Designing a nanobody against a LuxR-related regulator

The target is a LuxR C-terminal-related transcriptional regulator from an unclassified Streptomyces, possibly a single domain of the full protein. The site is mostly helical, with small alanines and larger hydrophobic side chains among charged and polar residues, and loops that offer backbone for hydrogen bonding.

Target sequence: MTEQRCCEFCGAPTRPGPALAEAVANVHKALGEAQDALEAQEQLIQDLRAAAKPPLSEEGLAARAALDLLTARERQILVLISQGNSNRRVAKALGISEKTVKNHLSAVFTKAGVSDRTQAVVLGIRGGIVSLG

Starting nanobody sequence: QVQLQESGGGLVQAGGSLRLSCAASGITFSNAALAWYRQTPGKQRERIAIISSDGDTNYVDSVKGRFTISRDDAKNTMYLQMNSLIPEDTAVYYCNLYKFEGIRLLNFWGRGTQVTVSS

Predicted structure:
Amino acid sequence: MTEQRCCEFCGAPTRPGPALAEAVANVHKALGEAQDALEAQEQLIQDLRAAAKPPLSEEGLAARAALDLLTARERQILVLISQGNSNRRVAKALGISEKTVKNHLSAVFTKAGVSDRTQAVVLGIRGGIVSLG
Amino acid sequence: QVQLQESGGGLVQAGGSLRLSCAASGITFSNAALAWYRQTPGKQRERIAIISSDGDTNYVDSVKGRFTISRDDAKNTMYLQMNSLIPEDTAVYYCNLYKFEGIRLLNFWGRGTQVTVSS
């Protein structure tokens, strides 16, 4: 064998250079983190459905009331991200820019007292805006 | 042990003012959202004012311009200034604190204080 093994599909070397290897590793890390977040979200949804609790629990009432601070557009965006849509998909579905979606999400975070997307989705589920009624 | 305690309720004539306080122990306000609710018999609690951890506020329309929520995180106390009171403001007023720890929602309520507005 006189050459390194190459990818059958493109003919590129099977071991990329240091910069490309780092970029590939960063993508794998990001995909793993996204997968972990999705799995946590799915498990939380399943747990809430299995509990089958009354919609007016004190925790649910407080979560619902925090969500009542949101504008109709902000609630709409929260529902869409809770369904697993990226900011790009939400922007496309609503006919607005991704920047506008990000601005609405920032407002959701501030108003609802949450620090990230996962907490916002949890709040939406507990407050009954997503699947729990 | 976390406790929220309201004070400042009572009887007041229409057009008058009251200031409610909510003091917390066993938990700090840092990174917490704070709210005032009210409830009349037979009805669901209504959130009337909320203040975020960075000081943004929001009010329901029925109290906008008359009520002001504020927080003093150094004193671990939240306030509701109620001006131009009307008989429809008669209710039990509750303070509420919620904050996230990770994905867990921590949620606490006070015992409530009665506000009665006579015509």
């Amino acid at each position: 064998m006189t050459e390194q093994r190459c990818c059958e599909f493109c003919g590129a070397p099977t071991r990329p250079g240091p910069a490309l290897a780092e970029a590939v590793a960063n993508v794998h890390k990001a995909l793993g983190e996204a997968q972990d977040a999705l799995e946590a979200q799915e498990q939380l949804i399943q747990d809430l459905r299995a509990a089958a609790k009354p919609p007016l629990s004190e925790e649910g009432l407080a979560a619902r009331a925090a969500l009542d601070l949101l504008t109709a557009r902000e609630r709409q965006i929260l529902v869409l991200i809770s369904q697993g849509n990226s900011n790009r998909r939400v922007a496309k579905a609503l006919g607005i820019s991704e920047k506008t979606v990000k601005n609405h999400l920032s407002a959701v975070f501030t108003k609802a007292g949450v620090s990230d997307r996962t907490q916002a989705v949890v709040l939406g589920i507990r407050g009954g805006i997503v699947s729990l009624g | 042990q976390v406790q929220l305690q309201e004070s400042g309720g009572g009887l007041v004539q229409a057009g008058g003012s009251l200031r409610l306080s909510c003091a917390a122990s066993g938990i700090t306000f840092s990174n917490a959202a704070l709210a005032w609710y009210r409830q009349t018999p037979g009805k669901q609690r209504e959130r009337i004012a909320i203040i975020s951890s960075d000081g943004d506020t929001n009010y329901v329309d029925s109290v906008k311009g008359r009520f002001t929520i504020s927080r003093d995180d150094a004193k671990n106390t939240m306030y509701l200034q109620m001006n131009s009171l009307i008989p429809e403001d008669t209710a039990v007023y509750y303070c509420n604190l919620y904050k996230f720890e990770g994905i867990r929602l921590l949620n606490f309520w006070g015992r409530g204080t009665q506000v009665t507005v006579s015509s």

All structures and effects described here are predictions from a structural model, plausible but not verified by measurement.

In the starting complex, the nanobody's CDR3 places F100 against target V114, Q119, V122 and L123, while its Y98 rests on target A66 and hydrogen bonds to the backbone of target A112. From CDR2, I50 meets target L69 and D56 meets target T110. The framework also takes part, with Y37 and R47 against target A65 and W109 against target E58. Each round makes one or two swaps in the template, the best nanobody so far.

Round 1 makes the CDR3 swaps F100H/I103Q, and the predicted effect is neutral. Histidine keeps the phenylalanine's contacts with target V114 and Q119 but gives up target V122 and L123. Hydrogen bonds appear between its backbone and that of target G113, and between binder Y37 and the backbone of target L61. Binder position 103 only grazes the target before and after. The new bonds may offset the lost packing, and the template stays as it is.

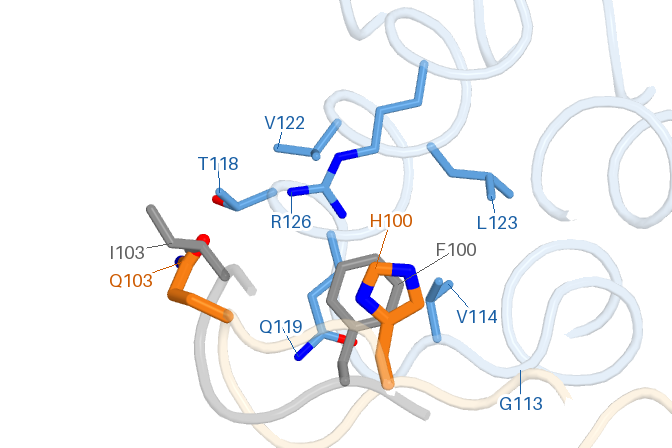
F100H/I103Q near target V114, Q119, V122 and L123, with old side chains in gray, new ones in orange and target residues in blue. Each close-up shows one of several predicted models, with close polar atoms joined by dashes; the discussion ignores those that don't recur across predictions.

Round 2 tries Y98N in CDR3, which is predicted to destabilize the complex. The tyrosine reaches target A66 and A112, but the variant cannot be placed reliably on the target, so its contacts are unknown. A short polar amide may be a poor match for this alanine-rich surface.

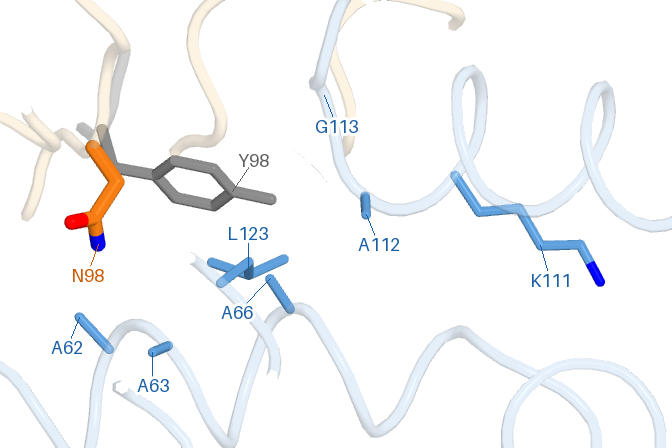
Y98N beside target A62, A66 and A112.

In round 3, N58V/G102T leaves predicted binding about the same. In CDR2, valine turns a glancing contact with target L69 into real packing, and binder S52 also settles against that leucine. In CDR3, threonine retains the glycine's hydrogen bond to target Q119, which uses the binder's backbone and so needs no particular side chain. The added packing brings no net gain, and neither swap is kept.

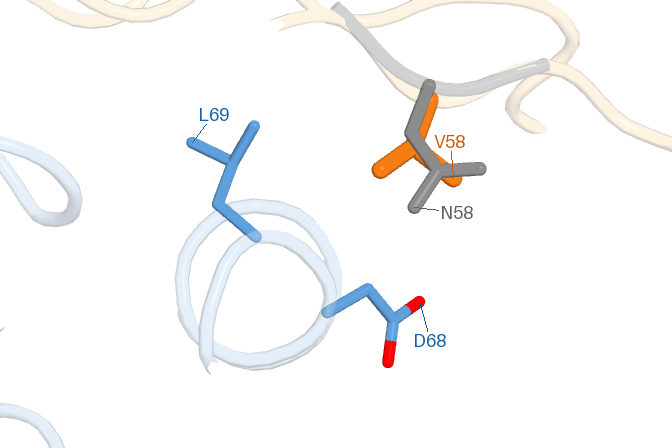
N58V near target D68 and L69, with the old binder laid onto the new pose.

Round 4 combines S52N in CDR2 with N96K in CDR3, and the predicted effect is negative. In the template, S52 only brushes target T110, and N96 only brushes target A62. The variant has no dependable modelled arrangement, so contacts cannot explain the loss or assign it to either swap.

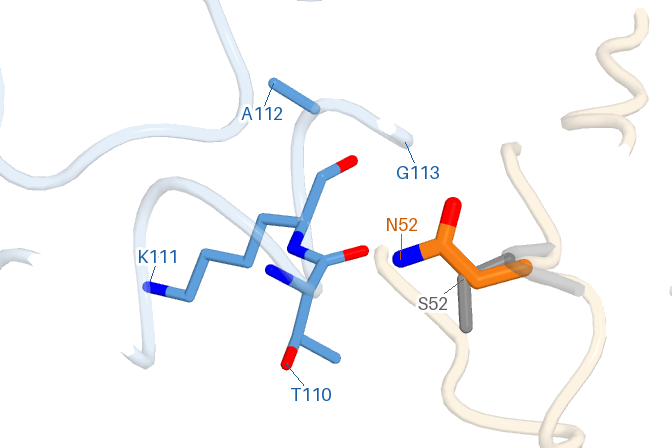
S52N near target T110 and K111, with the variant laid onto the earlier design's pose.

The swap in round 5, F100T, is predicted to diminish binding. It replaces the CDR3 ring that spans target V114, Q119, V122 and L123 with a small, branched, polar side chain, and the binder's position becomes uncertain. Threonine is probably too short to cover this largely hydrophobic patch.

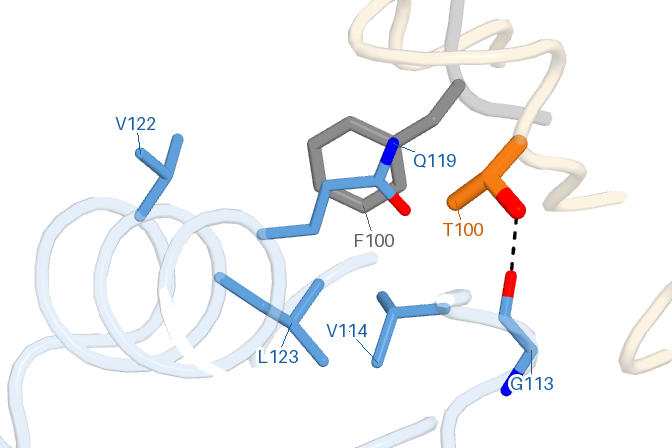
F100T among target V114, Q119, V122 and L123.

Round 6 tests F100L, which is predicted to destabilize the complex. Leucine preserves hydrophobic character, yet again no reliable pose emerges. Since histidine is tolerated in round 1, albeit alongside another swap, the patch around target V114 and Q119 may prefer a flat ring to an aliphatic chain.

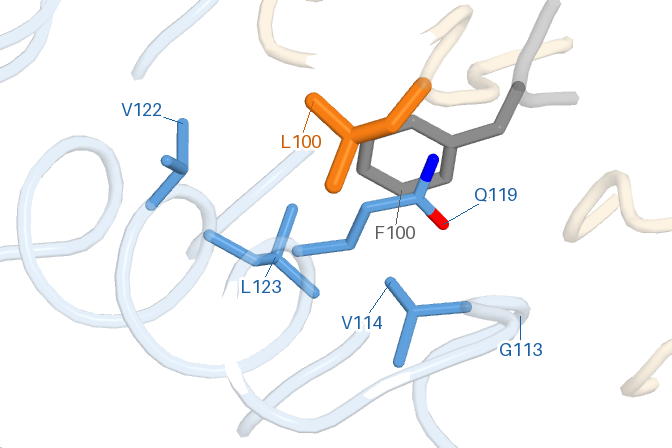
F100L among target V114, Q119, V122 and L123.

Round 7 makes Y98L, and this swap is predicted to boost binding. Leucine gives up the tyrosine's contact with target A66 and its hydrogen bond to target A112, and lies against target A62 instead. Elsewhere, binder I50 reaches target A66, binder Y37 hydrogen bonds to the backbone of target L61, and binder R45 forms a salt bridge with target E58. A compact nonpolar side chain may let the nanobody sit better along the helix, which would make the lost hydrogen bond a worthwhile trade. Smaller size alone seems insufficient, given the asparagine of round 2. Y98L enters the template.

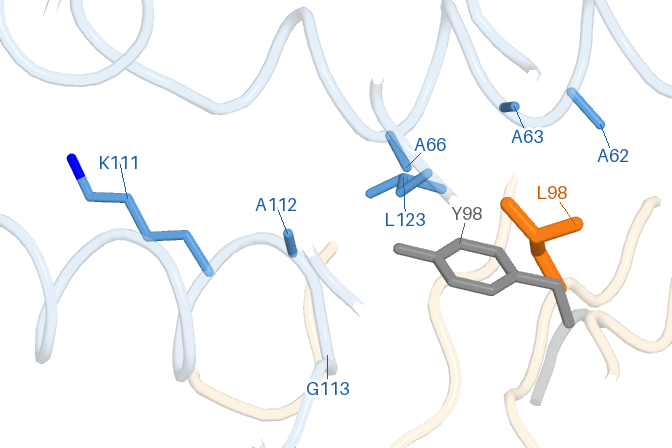
Y98L beside target A62, A66 and A112.

In round 8, the predicted effect of D56I/I103Q is positive. In CDR2, isoleucine lies against target K111, as the aspartate does in the template. Removing an acid beside a lysine might look costly, but the modelled contact is packing, and the lysine's hydrocarbon stem can suit a nonpolar partner. In CDR3, glutamine rests on target T118, which the isoleucine only grazes. Either change could account for the gain, and both are carried forward.

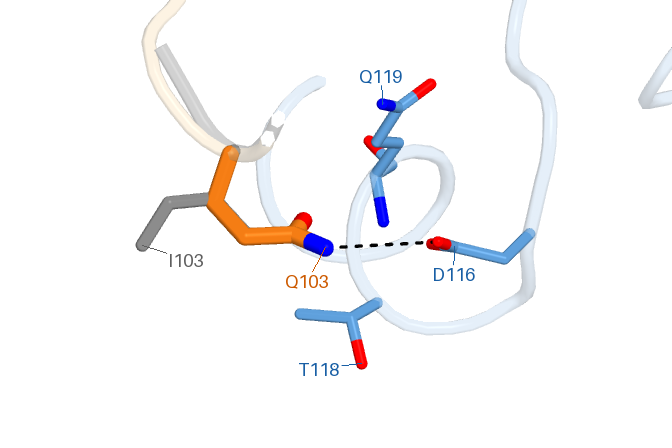
I103Q near target D116, T118 and Q119.

Round 9 introduces S52N/D54K in CDR2, a pair predicted to stabilize the complex. Where the serine simply rests against target K111, asparagine hydrogen bonds to the backbone of target T110 and K111 and also meets target L69. The new lysine largely loses the aspartate's contact with target T110. Binder Y37 gains packing against target L61, while binder N58 loses a hydrogen bond to the backbone of target D68.

The asparagine's longer reach and its new bonds offer the likeliest explanation, although the charge reversal at binder position 54 may contribute. Both swaps join the template. S52N is also part of the unfavorable pair in round 4, so a swap can deserve another test with a different partner and template.

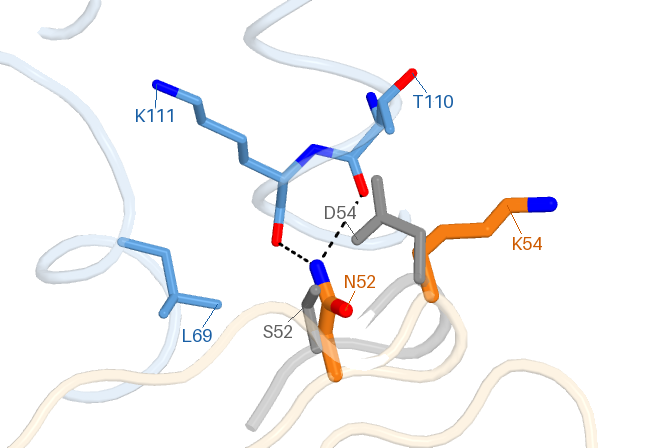
S52N/D54K near target L69, T110 and K111.

Round 10 tries N52T/L98M, and the predicted effect is strongly negative. Threonine loses the asparagine's bonds to the target backbone and scarcely reaches target L69 and K111. Methionine keeps the leucine's contact with target A62 and extends to target A63 and L123, while binder L105 loses its own contact with L123. New packing by binder I56 and N58 does not rescue the design. Lost hydrogen bonds, crowding by the longer methionine, or both may be responsible.

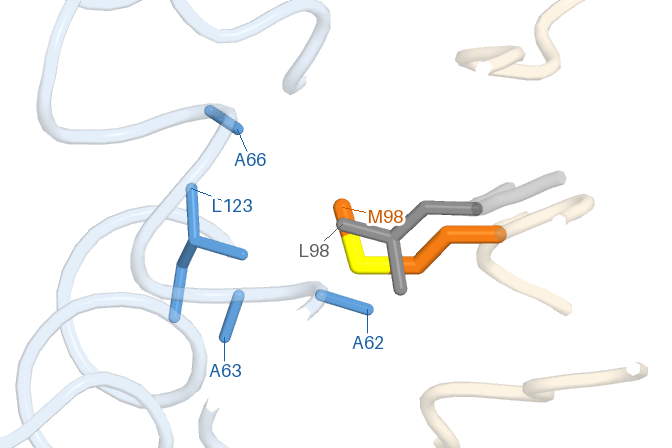
L98M beside target A62, A63, A66 and L123.

In round 11, N31F/L98N is predicted to diminish binding. Position 31, in CDR1, only skims target G113 with either side chain. Asparagine at binder position 98 still touches target A62, so the contacts alone do not explain the loss. One possibility, consistent with round 2, is that an amide gives up water here without finding a polar partner, though the CDR1 swap could also matter.

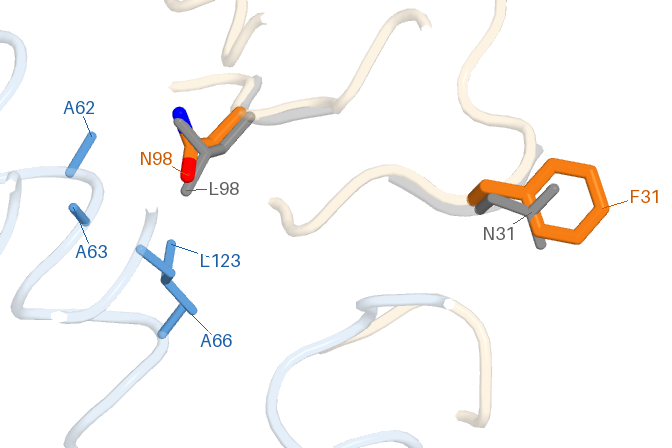
N31F/L98N, shown with target A62, A63, A66 and L123.

Round 12 makes the CDR3 swap N107K, which is predicted to destabilize the complex. Lysine keeps the asparagine's contact with target E59 and adds target A62, but it also brings a positive charge close to target R126. Repulsion probably outweighs the extra packing. A nearby glutamate is not reason enough to add a lysine when an arginine shares the neighborhood.

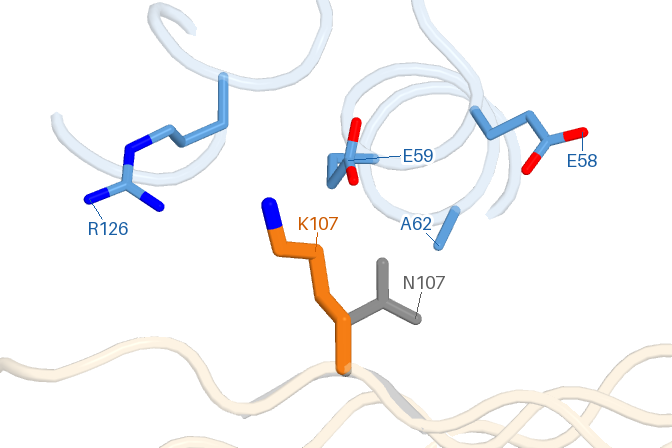
N107K near target E59, A62 and R126.

With Q103L in round 13, predicted binding is essentially unchanged. Leucine stays against target T118 but loses the glutamine's hydrogen bonds to target D116 and the backbone of target Q119. Those bonds may be worth little more than the bonds to water they replace, or nonpolar packing may compensate. The template keeps Q103.

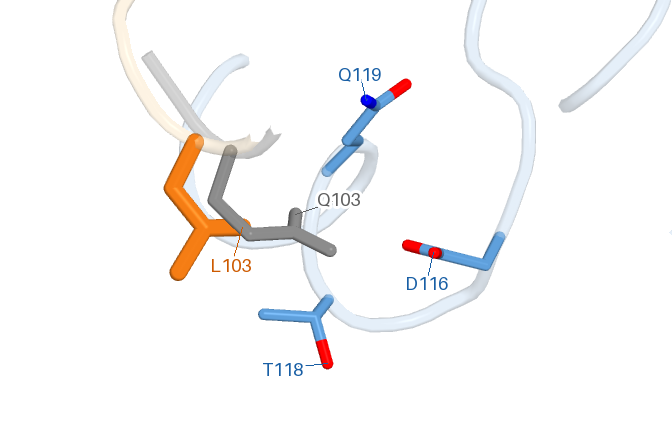
Q103L near target D116, T118 and Q119.

Round 14 pairs two CDR3 swaps, F100G/L105M, and is predicted to diminish binding sharply. Glycine has no side chain to cover the phenylalanine's patch and makes only faint contact with target G113 and Q119. Methionine leaves the leucine's place on target L123 and R126 for target V114 and Q119. It thus occupies part of the vacated surface, but apparently cannot stand in for the ring.

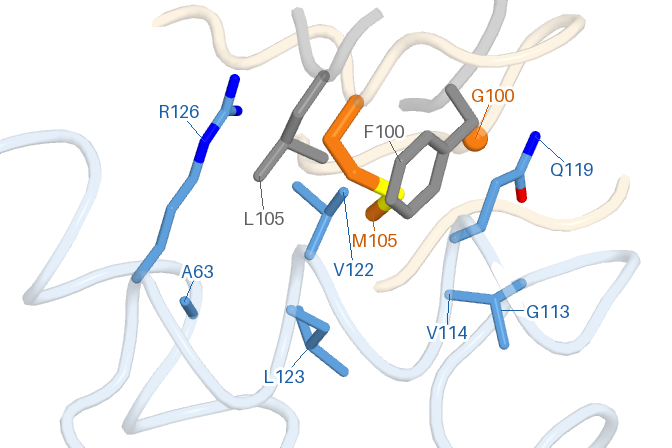
F100G/L105M among target V114, Q119, V122, L123 and R126.

For N52S/I56S in round 15, the predicted effect is negative. Both CDR2 serines hardly reach the target, so the asparagine's bonds to the backbone of target T110 and K111 disappear along with the isoleucine's packing on K111. Binder K54 gains contact with target T110, and binder N58 with target D68, without making up the difference. Serine may be too short at one or both positions.

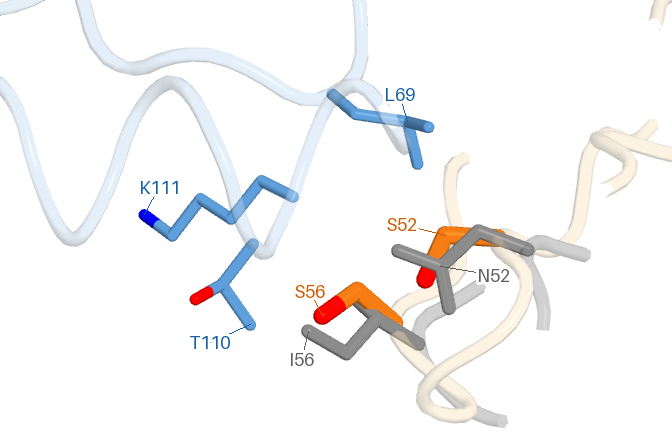
N52S/I56S near target L69, T110 and K111.

Round 16 tests F100G alone, and it is predicted to destabilize the complex. Packing against target V114, Q119, V122 and L123 is lost, and gains elsewhere, including a hydrogen bond from the backbone of binder L105 to target R126, fall short. This isolates the cost of removing the ring. The drop is milder than in round 14, suggesting that L105M adds harm, at least when the ring is absent.

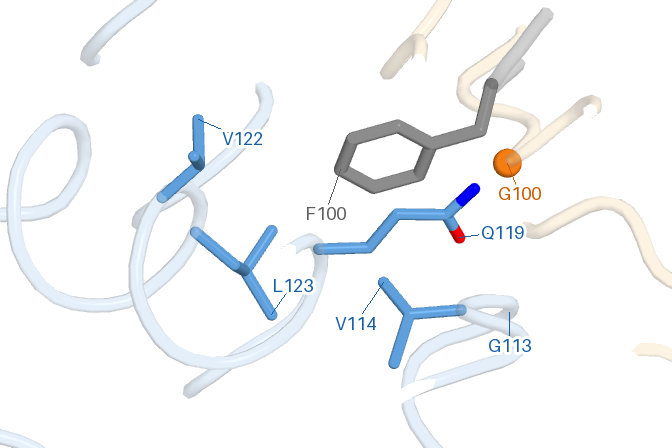
F100G among target V114, Q119, V122 and L123.

In round 17, I50M/G102Y is predicted to diminish binding. The branched isoleucine in CDR2 covers target A65, A66 and L69, whereas methionine only brushes A65. CDR2 gains contacts with target T110 and G113, but binder N52 loses its packing on target L69 and binder Y37 its packing on target L61. Tyrosine preserves the CDR3 backbone bond to target Q119. A poorer fit along the helix is a plausible cause, though the tyrosine's bulk cannot be excluded.

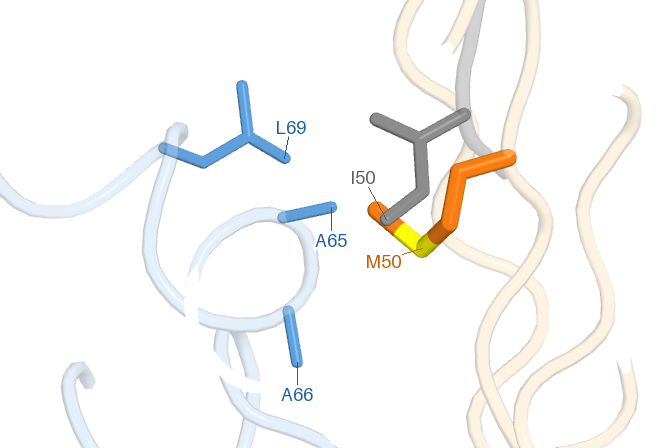
I50M beside target A65, A66 and L69.

Round 18 makes N58L/L105V, and the predicted effect is neutral. In CDR2, leucine rests against target D68, which the asparagine only grazes. In CDR3, valine trades the leucine's contacts with target L123 and R126 for target E59. Gains and losses may cancel, and the template is retained.

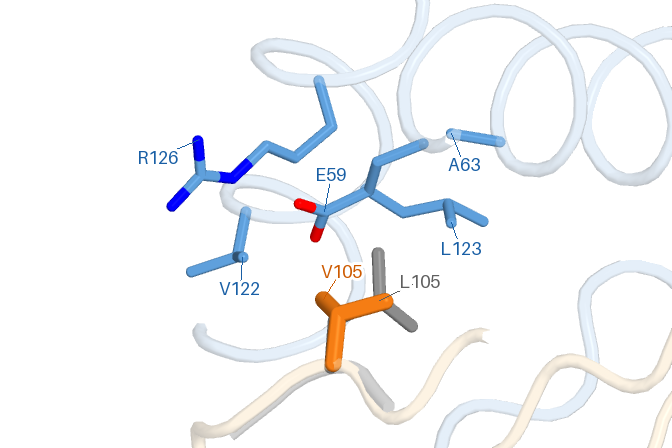
L105V near target E59, L123 and R126.

The best design is therefore the template from round 9, carrying S52N/D54K/D56I/Y98L/I103Q. It is predicted to form a far more favorable complex than the starting nanobody, and its interface is modelled with confidence.

Final nanobody sequence: QVQLQESGGGLVQAGGSLRLSCAASGITFSNAALAWYRQTPGKQRERIAIINSKGITNYVDSVKGRFTISRDDAKNTMYLQMNSLIPEDTAVYYCNLLKFEGQRLLNFWGRGTQVTVSS

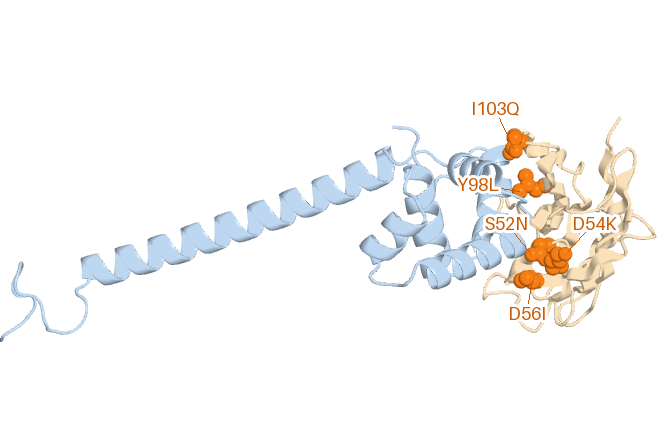
The whole final complex, with the target in pale blue, the binder in pale orange and side chains that differ from the start as orange spheres.

Against this target, the predictions favor an aromatic ring at binder position 100, with phenylalanine covering target V114, Q119, V122 and L123. They favor compact hydrophobic residues along the alanine-rich helix, namely binder L98 on target A62 and probably binder I50 on target A65, A66 and L69. In CDR2, paired swaps point to an asparagine at 52 that bonds to the backbone of target T110 and K111, and a nonpolar side chain at 56 against K111. The framework completes the modelled interface, with Y37 on target L61 and salt bridges from binder R45 and R47 to target E58 and D68, respectively.

Binder positions 58 and 103 appear to accept either polar or aliphatic side chains. The predictions argue against small or aliphatic residues at binder position 100, asparagine at 98, and a positive charge at 107 near target R126, and more tentatively against short side chains at binder positions 52 and 56 and methionine at 50, 98 or 105.